User: What is the target, and where does the binder sit on it?

Advisor: It is a recombinase from Microbacteriaceae, possibly just one domain of it. The site spans several helices and nearby loops, and the binder is a 63-residue minibinder with two helices. Every structure and outcome here is a computed view of the interface, and none is a laboratory measurement.

User: These are the sequences.

Target: MRPAALATYARPETKPHPSAHAALNRPAAQAAQPTLAPAPAGLAQSSPTAIGVAVWRPGRARPHDARVLADSAEREAWLRARVGGITATDAAKLATPNSVRQVVRDKLDPSGFSGNAFTEHGRQREPHIASWVLERHGIPACGLLYHAQRSLRHLATPDGLYADDERLLLAEIKTTGKPWKRIPRSYLRQVWWQQYVLGAERTLFVWEQHADFIVTEPEPRCVWIERDETEIERLVTLADLALAELDRCAVEF

Starting binder: SEEEDEEELRRKRALFEAAMGMILGHLAAEGQITPDQAARLLQAHLERFEREFRAYLRRRRAQ

In silico complex, binder last:
Amino acid sequence: MRPAALATYARPETKPHPSAHAALNRPAAQAAQPTLAPAPAGLAQSSPTAIGVAVWRPGRARPHDARVLADSAEREAWLRARVGGITATDAAKLATPNSVRQVVRDKLDPSGFSGNAFTEHGRQREPHIASWVLERHGIPACGLLYHAQRSLRHLATPDGLYADDERLLLAEIKTTGKPWKRIPRSYLRQVWWQQYVLGAERTLFVWEQHADFIVTEPEPRCVWIERDETEIERLVTLADLALAELDRCAVEF
Amino acid sequence: SEEEDEEELRRKRALFEAAMGMILGHLAAEGQITPDQAARLLQAHLERFEREFRAYLRRRRAQ
Repeated sequence: MRPAALATYARPETKPHPSAHAALNRPAAQAAQPTLAPAPAGLAQSSPTAIGVAVWRPGRARPHDARVLADSAEREAWLRARVGGITATDAAKLATPNSVRQVVRDKLDPSGFSGNAFTEHGRQREPHIASWVLERHGIPACGLLYHAQRSLRHLATPDGLYADDERLLLAEIKTTGKPWKRIPRSYLRQVWWQQYVLGAERTLFVWEQHADFIVTEPEPRCVWIERDETEIERLVTLADLALAELDRCAVEF
Repeated sequence: SEEEDEEELRRKRALFEAAMGMILGHLAAEGQITPDQAARLLQAHLERFEREFRAYLRRRRAQ
């Protein structure tokens, strides 16, 4: 038996960004343990028509809890919920207007649908790193798929999420087989996209290095990444262009 | 095996159907196409998807 033809996943590809993104800030991390992890049904299911398509009810603005579409523990439902929208993995690829066509091709390519972005090593390590993140920084793991306030098609699943009455913080976990000195731009776009979708202030970006799939350091490294509203606005613009192109391809067959 | 390839096709077809169905359903709800047009387009996309994926599987088995 052969696995899917291509396992596509986000990997560190360029030098890391060790700059001002490393500003350590501890305000919300000292708050009480967040309780929002058990609210996977926080989205008011006013019109659940099909798995993967949430019908947004007009009306009130909703907190992030109300914008849940799926749980990654239900893998097939989670995959179906993602295929019609722009995810953080898609946003990572949206570097320029020329990137829009490639993102659309990737989403429509029959062989491209075989791609799960996660590797087996990353899968094995992520629960351990998530436990470390919880113990050291107070951010519990999250496996829920959210949509943005302003669009049912702007999607993200953060690796960790902490919320209280004042703050919403995320965590993003990567494993890497090579050292890098700067956070790859594609990972910064993932983080900024997640912050936009969730309405979060800051993300603890966490990475664990390995050599030939053997962990090389006793603890993962981490830095805080702040929002960048200019980059977020750019990503949202490109994401909407990609959605328009997807829609055009669907009808112009 | 052929059984594993058919299961992979079934899974991938279902995901593609969900994505394309959502897009076409959305466009029909907005009035850009009729519901009948959306259904025909979905079927045409699924037939093309299946044909192309089976060709991909044949190439993969020949490697």

The starting binder is our working design. In the first trial, do E4M and E8I give the target a stronger partner?

Advisor: No, a far weaker one is predicted. The binder's Glu4 and Glu8, early in helix 1, have no steady target contact, and the variant cannot be placed with confidence. Trading charges for exposed greasy side chains may be unfavorable, but the contacts don't explain it.

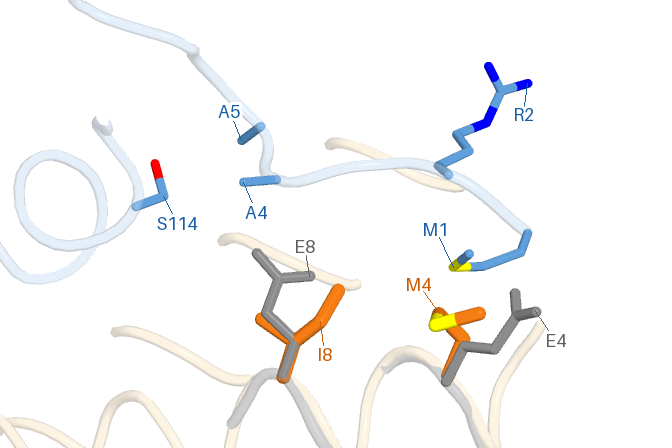
E4M and E8I near the target's Met1, Arg2 and Ser114, with old side chains gray, new ones orange and target residues blue. Dashes in these pictures mark polar contacts in a single prediction; the description keeps to bonds found in a majority of the models.

User: True or false: L15I with L41V costs the binder some binding.

Advisor: True, a loss is predicted. In helix 1, Ile15 keeps the leucine's contacts with the target's Leu79 and Arg80 and adds Phe113. In helix 2, Leu41 rests on the target's Val251, whereas the shorter valine only grazes that area. The binder shifts and gains contacts elsewhere, so lost reach at position 41 is just one possible cause.

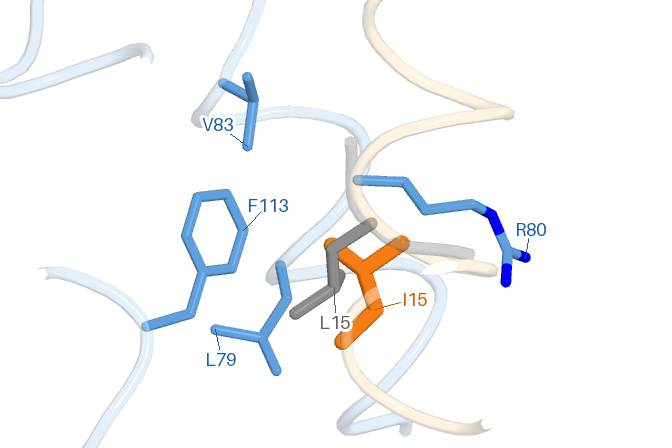
L15I with the target's Leu79, Arg80, Val83 and Phe113.

User: Any binding benefit from L41M?

Advisor: None, it is a predicted liability. Leucine's contact with the target's Val251 gives way to an uncertain binding arrangement. Both replacements here are hydrophobic, so leucine's particular shape may matter.

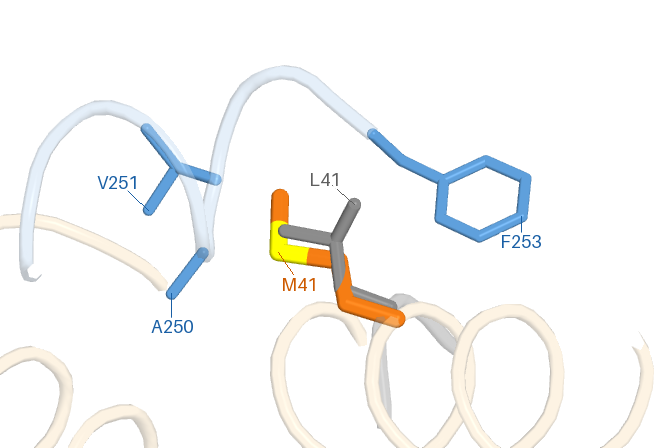
L41M with the target's Ala250, Val251 and Phe253.

User: Does binding get worse or better with R48M?

Advisor: Much worse, by prediction. Arg48 in helix 2 lies against the target's Phe253, and with methionine no reliable placement emerges. Arginine's flat, charged end suits an aromatic ring, which may be what methionine lacks.

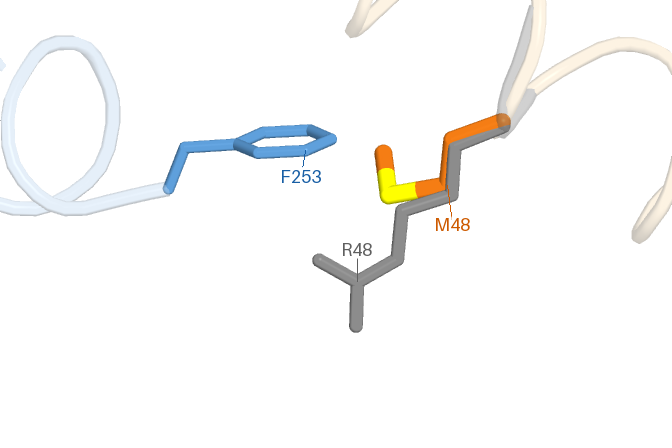
R48M beside the target's Phe253.

User: Which way does affinity move with L24F and F49Q?

Advisor: Downward, in the prediction. Leu24 in helix 1 touches the target's Ala250, and Phe49 in helix 2 covers its Pro110. The variant's position is uncertain. Polar glutamine could be a poor cover for proline, but this pair cannot separate the two effects.

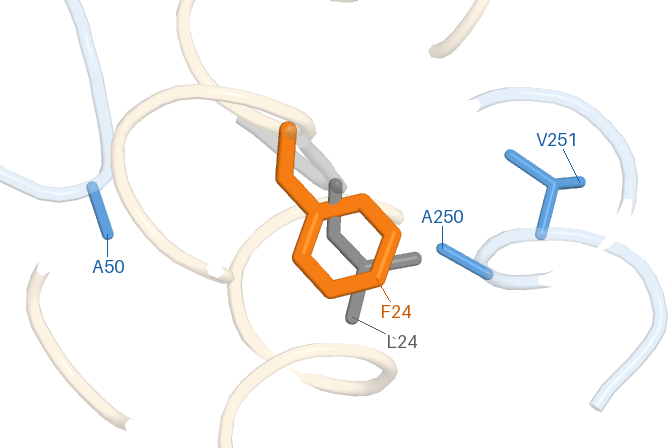
L24F with the target's Ala50, Ala250 and Val251.

User: I'm tempted to drop E4I. Would I miss a better binder?

Advisor: No, it is expected to bind about the same. Neither glutamate nor isoleucine here holds a target contact. This tolerance hints that E8I caused the first trial's loss, though methionine at position 4 isn't cleared.

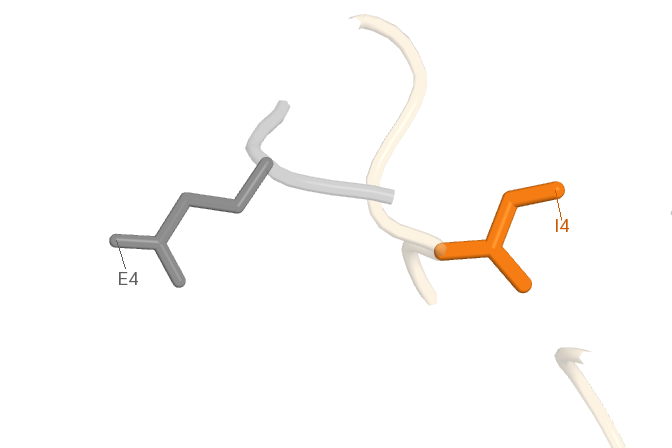
E4I, with no target residue close enough to draw.

User: Do M20R and Y56L make a stronger partner?

Advisor: No, a much weaker one is predicted. The binder's Met20 sits on the target's Ala250, and its Tyr56 on Ser111. The variant finds no dependable fit. Putting a charge against nonpolar alanine could be costly, as could losing the tyrosine ring.

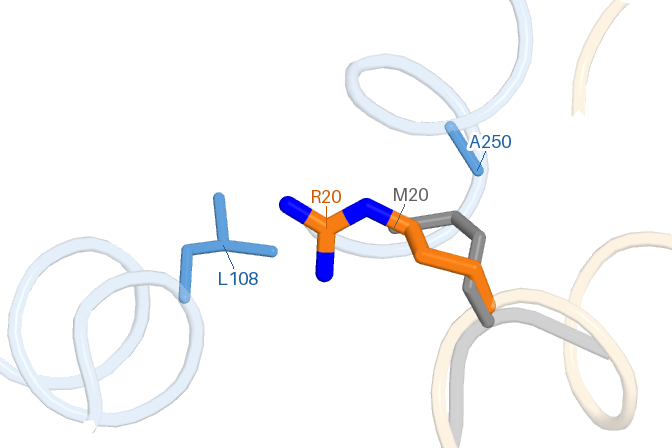
M20R with the target's Leu108 and Ala250.

User: True or false: A18W with F49I sacrifices binding.

Advisor: True, and the predicted loss is large. The binder's small Ala18 fits against the target's Arg80, and Phe49 against Pro110. With no trustworthy structure for the variant, I can only infer that tryptophan crowds the first spot or isoleucine covers the second poorly.

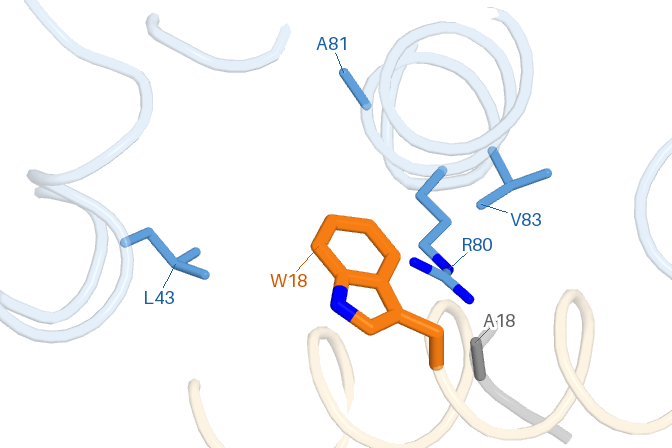
A18W with the target's Leu43, Arg80, Ala81 and Val83.

User: Any benefit from H45V and F49Y?

Advisor: None, they are a severe predicted liability. His45 in helix 2 hydrogen-bonds to the backbone of the target's Ala250 and contacts Ala250 and Phe253. Valine's side chain cannot make that bond, while tyrosine adds a hydroxyl to the ring facing Pro110. Either might explain why the variant has no clear placement, so the starting binder remains the working design.

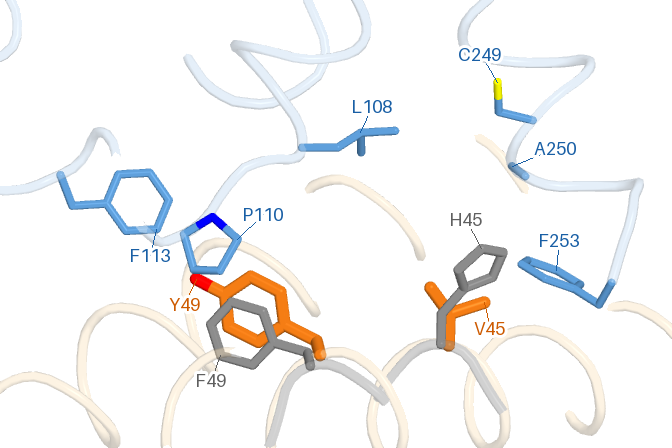
H45V and F49Y with the target's Pro110, Phe113, Ala250 and Phe253.

User: Is binding worse or better with Q32R and A39E?

Advisor: Better, most likely, and this becomes the working design. Neither original residue has a steady contact. Arg32, in the binder's loop, forms a salt bridge with the target's Asp247, while Glu39 in helix 2 just brushes Ile51. The binder shifts, bringing its His26 onto the target's Arg153 and taking Tyr56 off Ser111. The charge pairing may help, but neither replacement is tested alone.

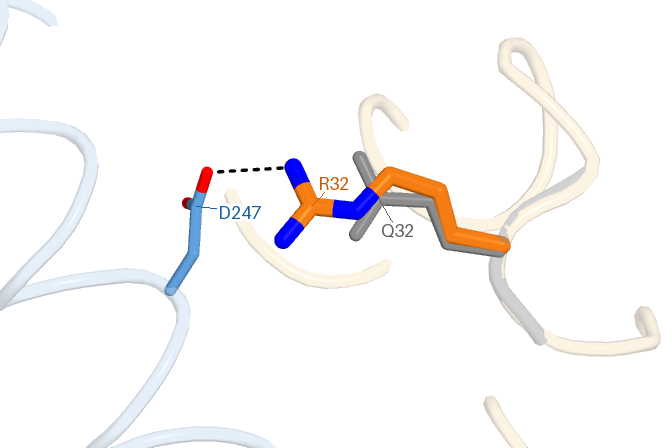
Q32R with the target's Asp247.

User: Where does affinity go with K12A?

Advisor: Upward, in the prediction, so Ala12 joins the working design. Lys12 in helix 1 by now only skims the target's Pro110, whereas alanine nestles against Phe113. The binder moves again: its Leu15 reaches the target's Phe118, Phe49 reaches Phe113, and Phe53 reaches Ser114. Removing a long, charged side chain plausibly lets both helices settle around this aromatic patch.

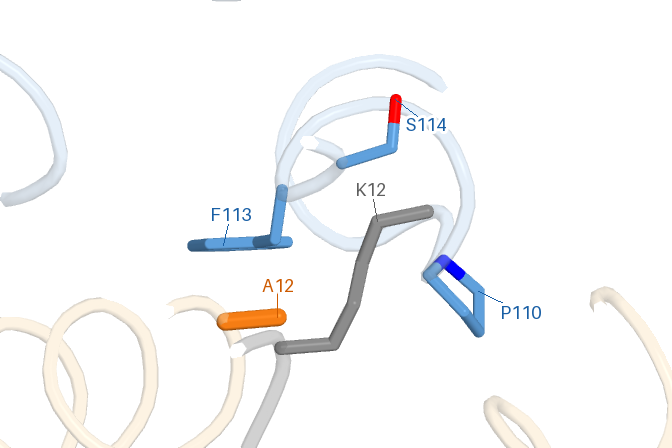
K12A with the target's Pro110, Phe113 and Ser114.

User: Would skipping L24F on its own mean missing a better binder?

Advisor: No, predicted binding is about the same, so Leu24 stays. Either side chain touches the target's Ala250, and contacts gained elsewhere come with others lost, including the binder's Leu41 on Val251. This casts suspicion on F49Q in the earlier pair, although the working design has since changed.

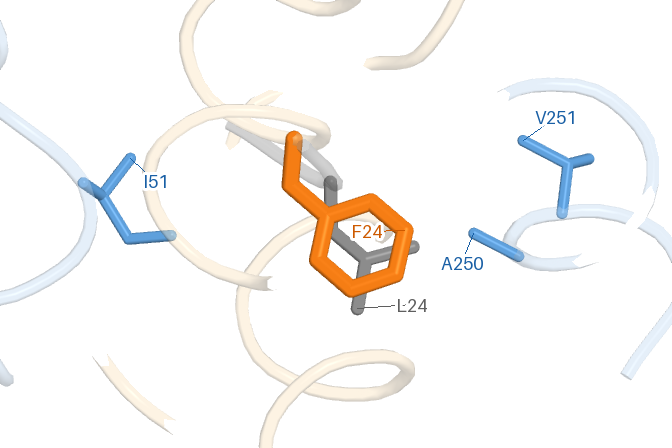
L24F with the target's Ile51, Ala250 and Val251.

User: Do I23W and H26Y give the target a stronger partner?

Advisor: No, a weaker one is predicted. In helix 1, Ile23 lies on the target's Asp247, and His26 lightly touches Arg153 and Asp247. Trp23 instead meets Leu108 and Leu246 and hydrogen-bonds to the Gly84 backbone, while Tyr26 meets Val53 and Arg153. The binder shifts and both positions leave Asp247, so the larger rings may buy new contacts at the expense of overall fit.

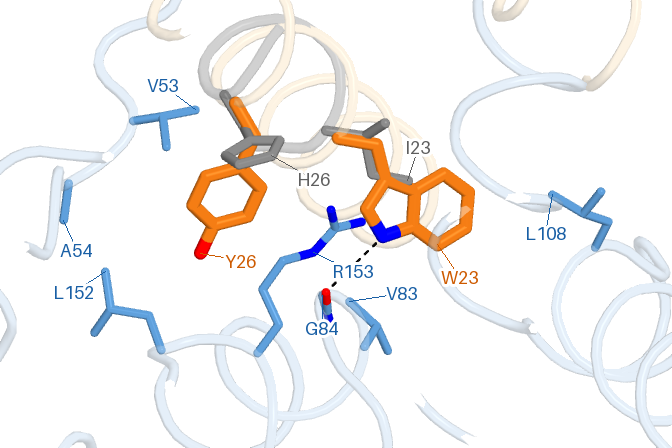
I23W and H26Y with the target's Val53, Gly84, Leu108 and Arg153.

User: True or false: F53W loses some binding.

Advisor: False, predicted binding holds about level. Phe53 in helix 2 contacts the target's Pro110 and Ser114. Tryptophan keeps both and adds Phe113, and the binder's Tyr56 reaches Pro110. The larger ring seems to fit without helping, so Phe53 stays.

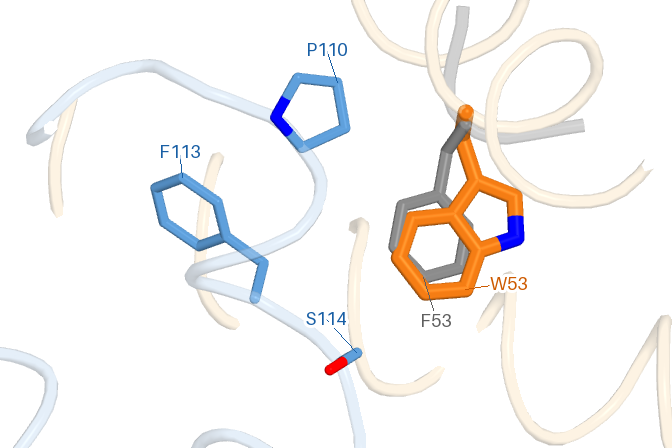
F53W with the target's Pro110, Phe113 and Ser114.

User: Any benefit from A19M and M22F?

Advisor: Yes, a predicted benefit, and both enter the working design. In helix 1, Ala19 touches the target's Val83, and methionine extends that contact to Phe113. Met22 hardly reaches the target's Arg80, whereas Phe22 lies against Arg153. The binder's Leu15 and Ile33 also regain Leu79 and Val251. Filling a hydrophobic gap and pairing a ring with arginine are both plausible gains, and their shares can't be separated.

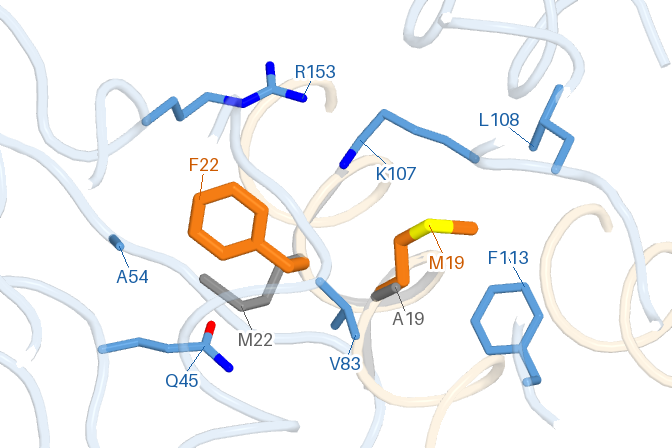
A19M and M22F with the target's Val83, Phe113 and Arg153.

User: Does binding get worse or better with R32A and Q37E?

Advisor: Most likely neither, so the working design stands. These loop and helix 2 positions have no steady target contact before or after. Arg32's salt bridge has already faded, and the arginine appears dispensable at this stage.

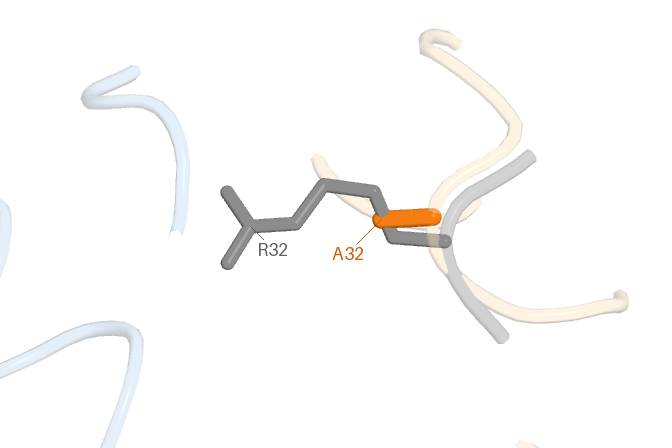
R32A, with no target residue close enough to draw.

User: Which design comes out best overall?

Advisor: The one carrying K12A, A19M, M22F, Q32R and A39E. It is predicted to bind far better than the start, with a confidently modelled interface.

Final binder: SEEEDEEELRRARALFEAMMGFILGHLAAEGRITPDQAERLLQAHLERFEREFRAYLRRRRAQ

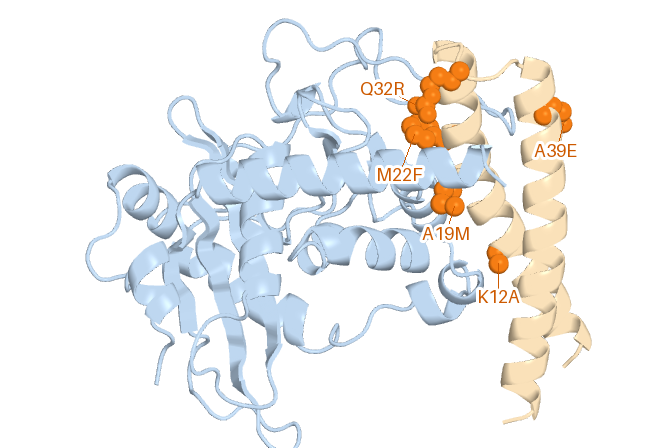
The final complex, with the target pale blue, the binder pale orange and side chains that differ from the start as orange spheres.

User: What does this target want from a binder?

Advisor: The predictions favor nonpolar cover for the target's Phe113 and Pro110: small Ala12, hydrophobic Leu15, Phe16 and Met19, and aromatic rings at binder positions 49 and 53. Around the target's Ala250 and Phe253, they favor hydrophobic residues at binder positions 20 and 24, His45 for its backbone hydrogen bond, and Arg48 against the ring.

The target's Arg153 and Asp247 are met by the binder's Phe22, Ile23 and hydrogen-bonding His26. In the final model, the binder's Glu8 also hydrogen-bonds to Ser114, and Arg11 forms a salt bridge with Glu76.

The clearest things to avoid are lysine at binder position 12 and methionine at 41 or 48. Paired trials suggest caution about bulk at 18, 23 and 26, charge at 20, and replacing Glu8, His45 or Phe49. Extra contacts alone do not ensure better predicted binding.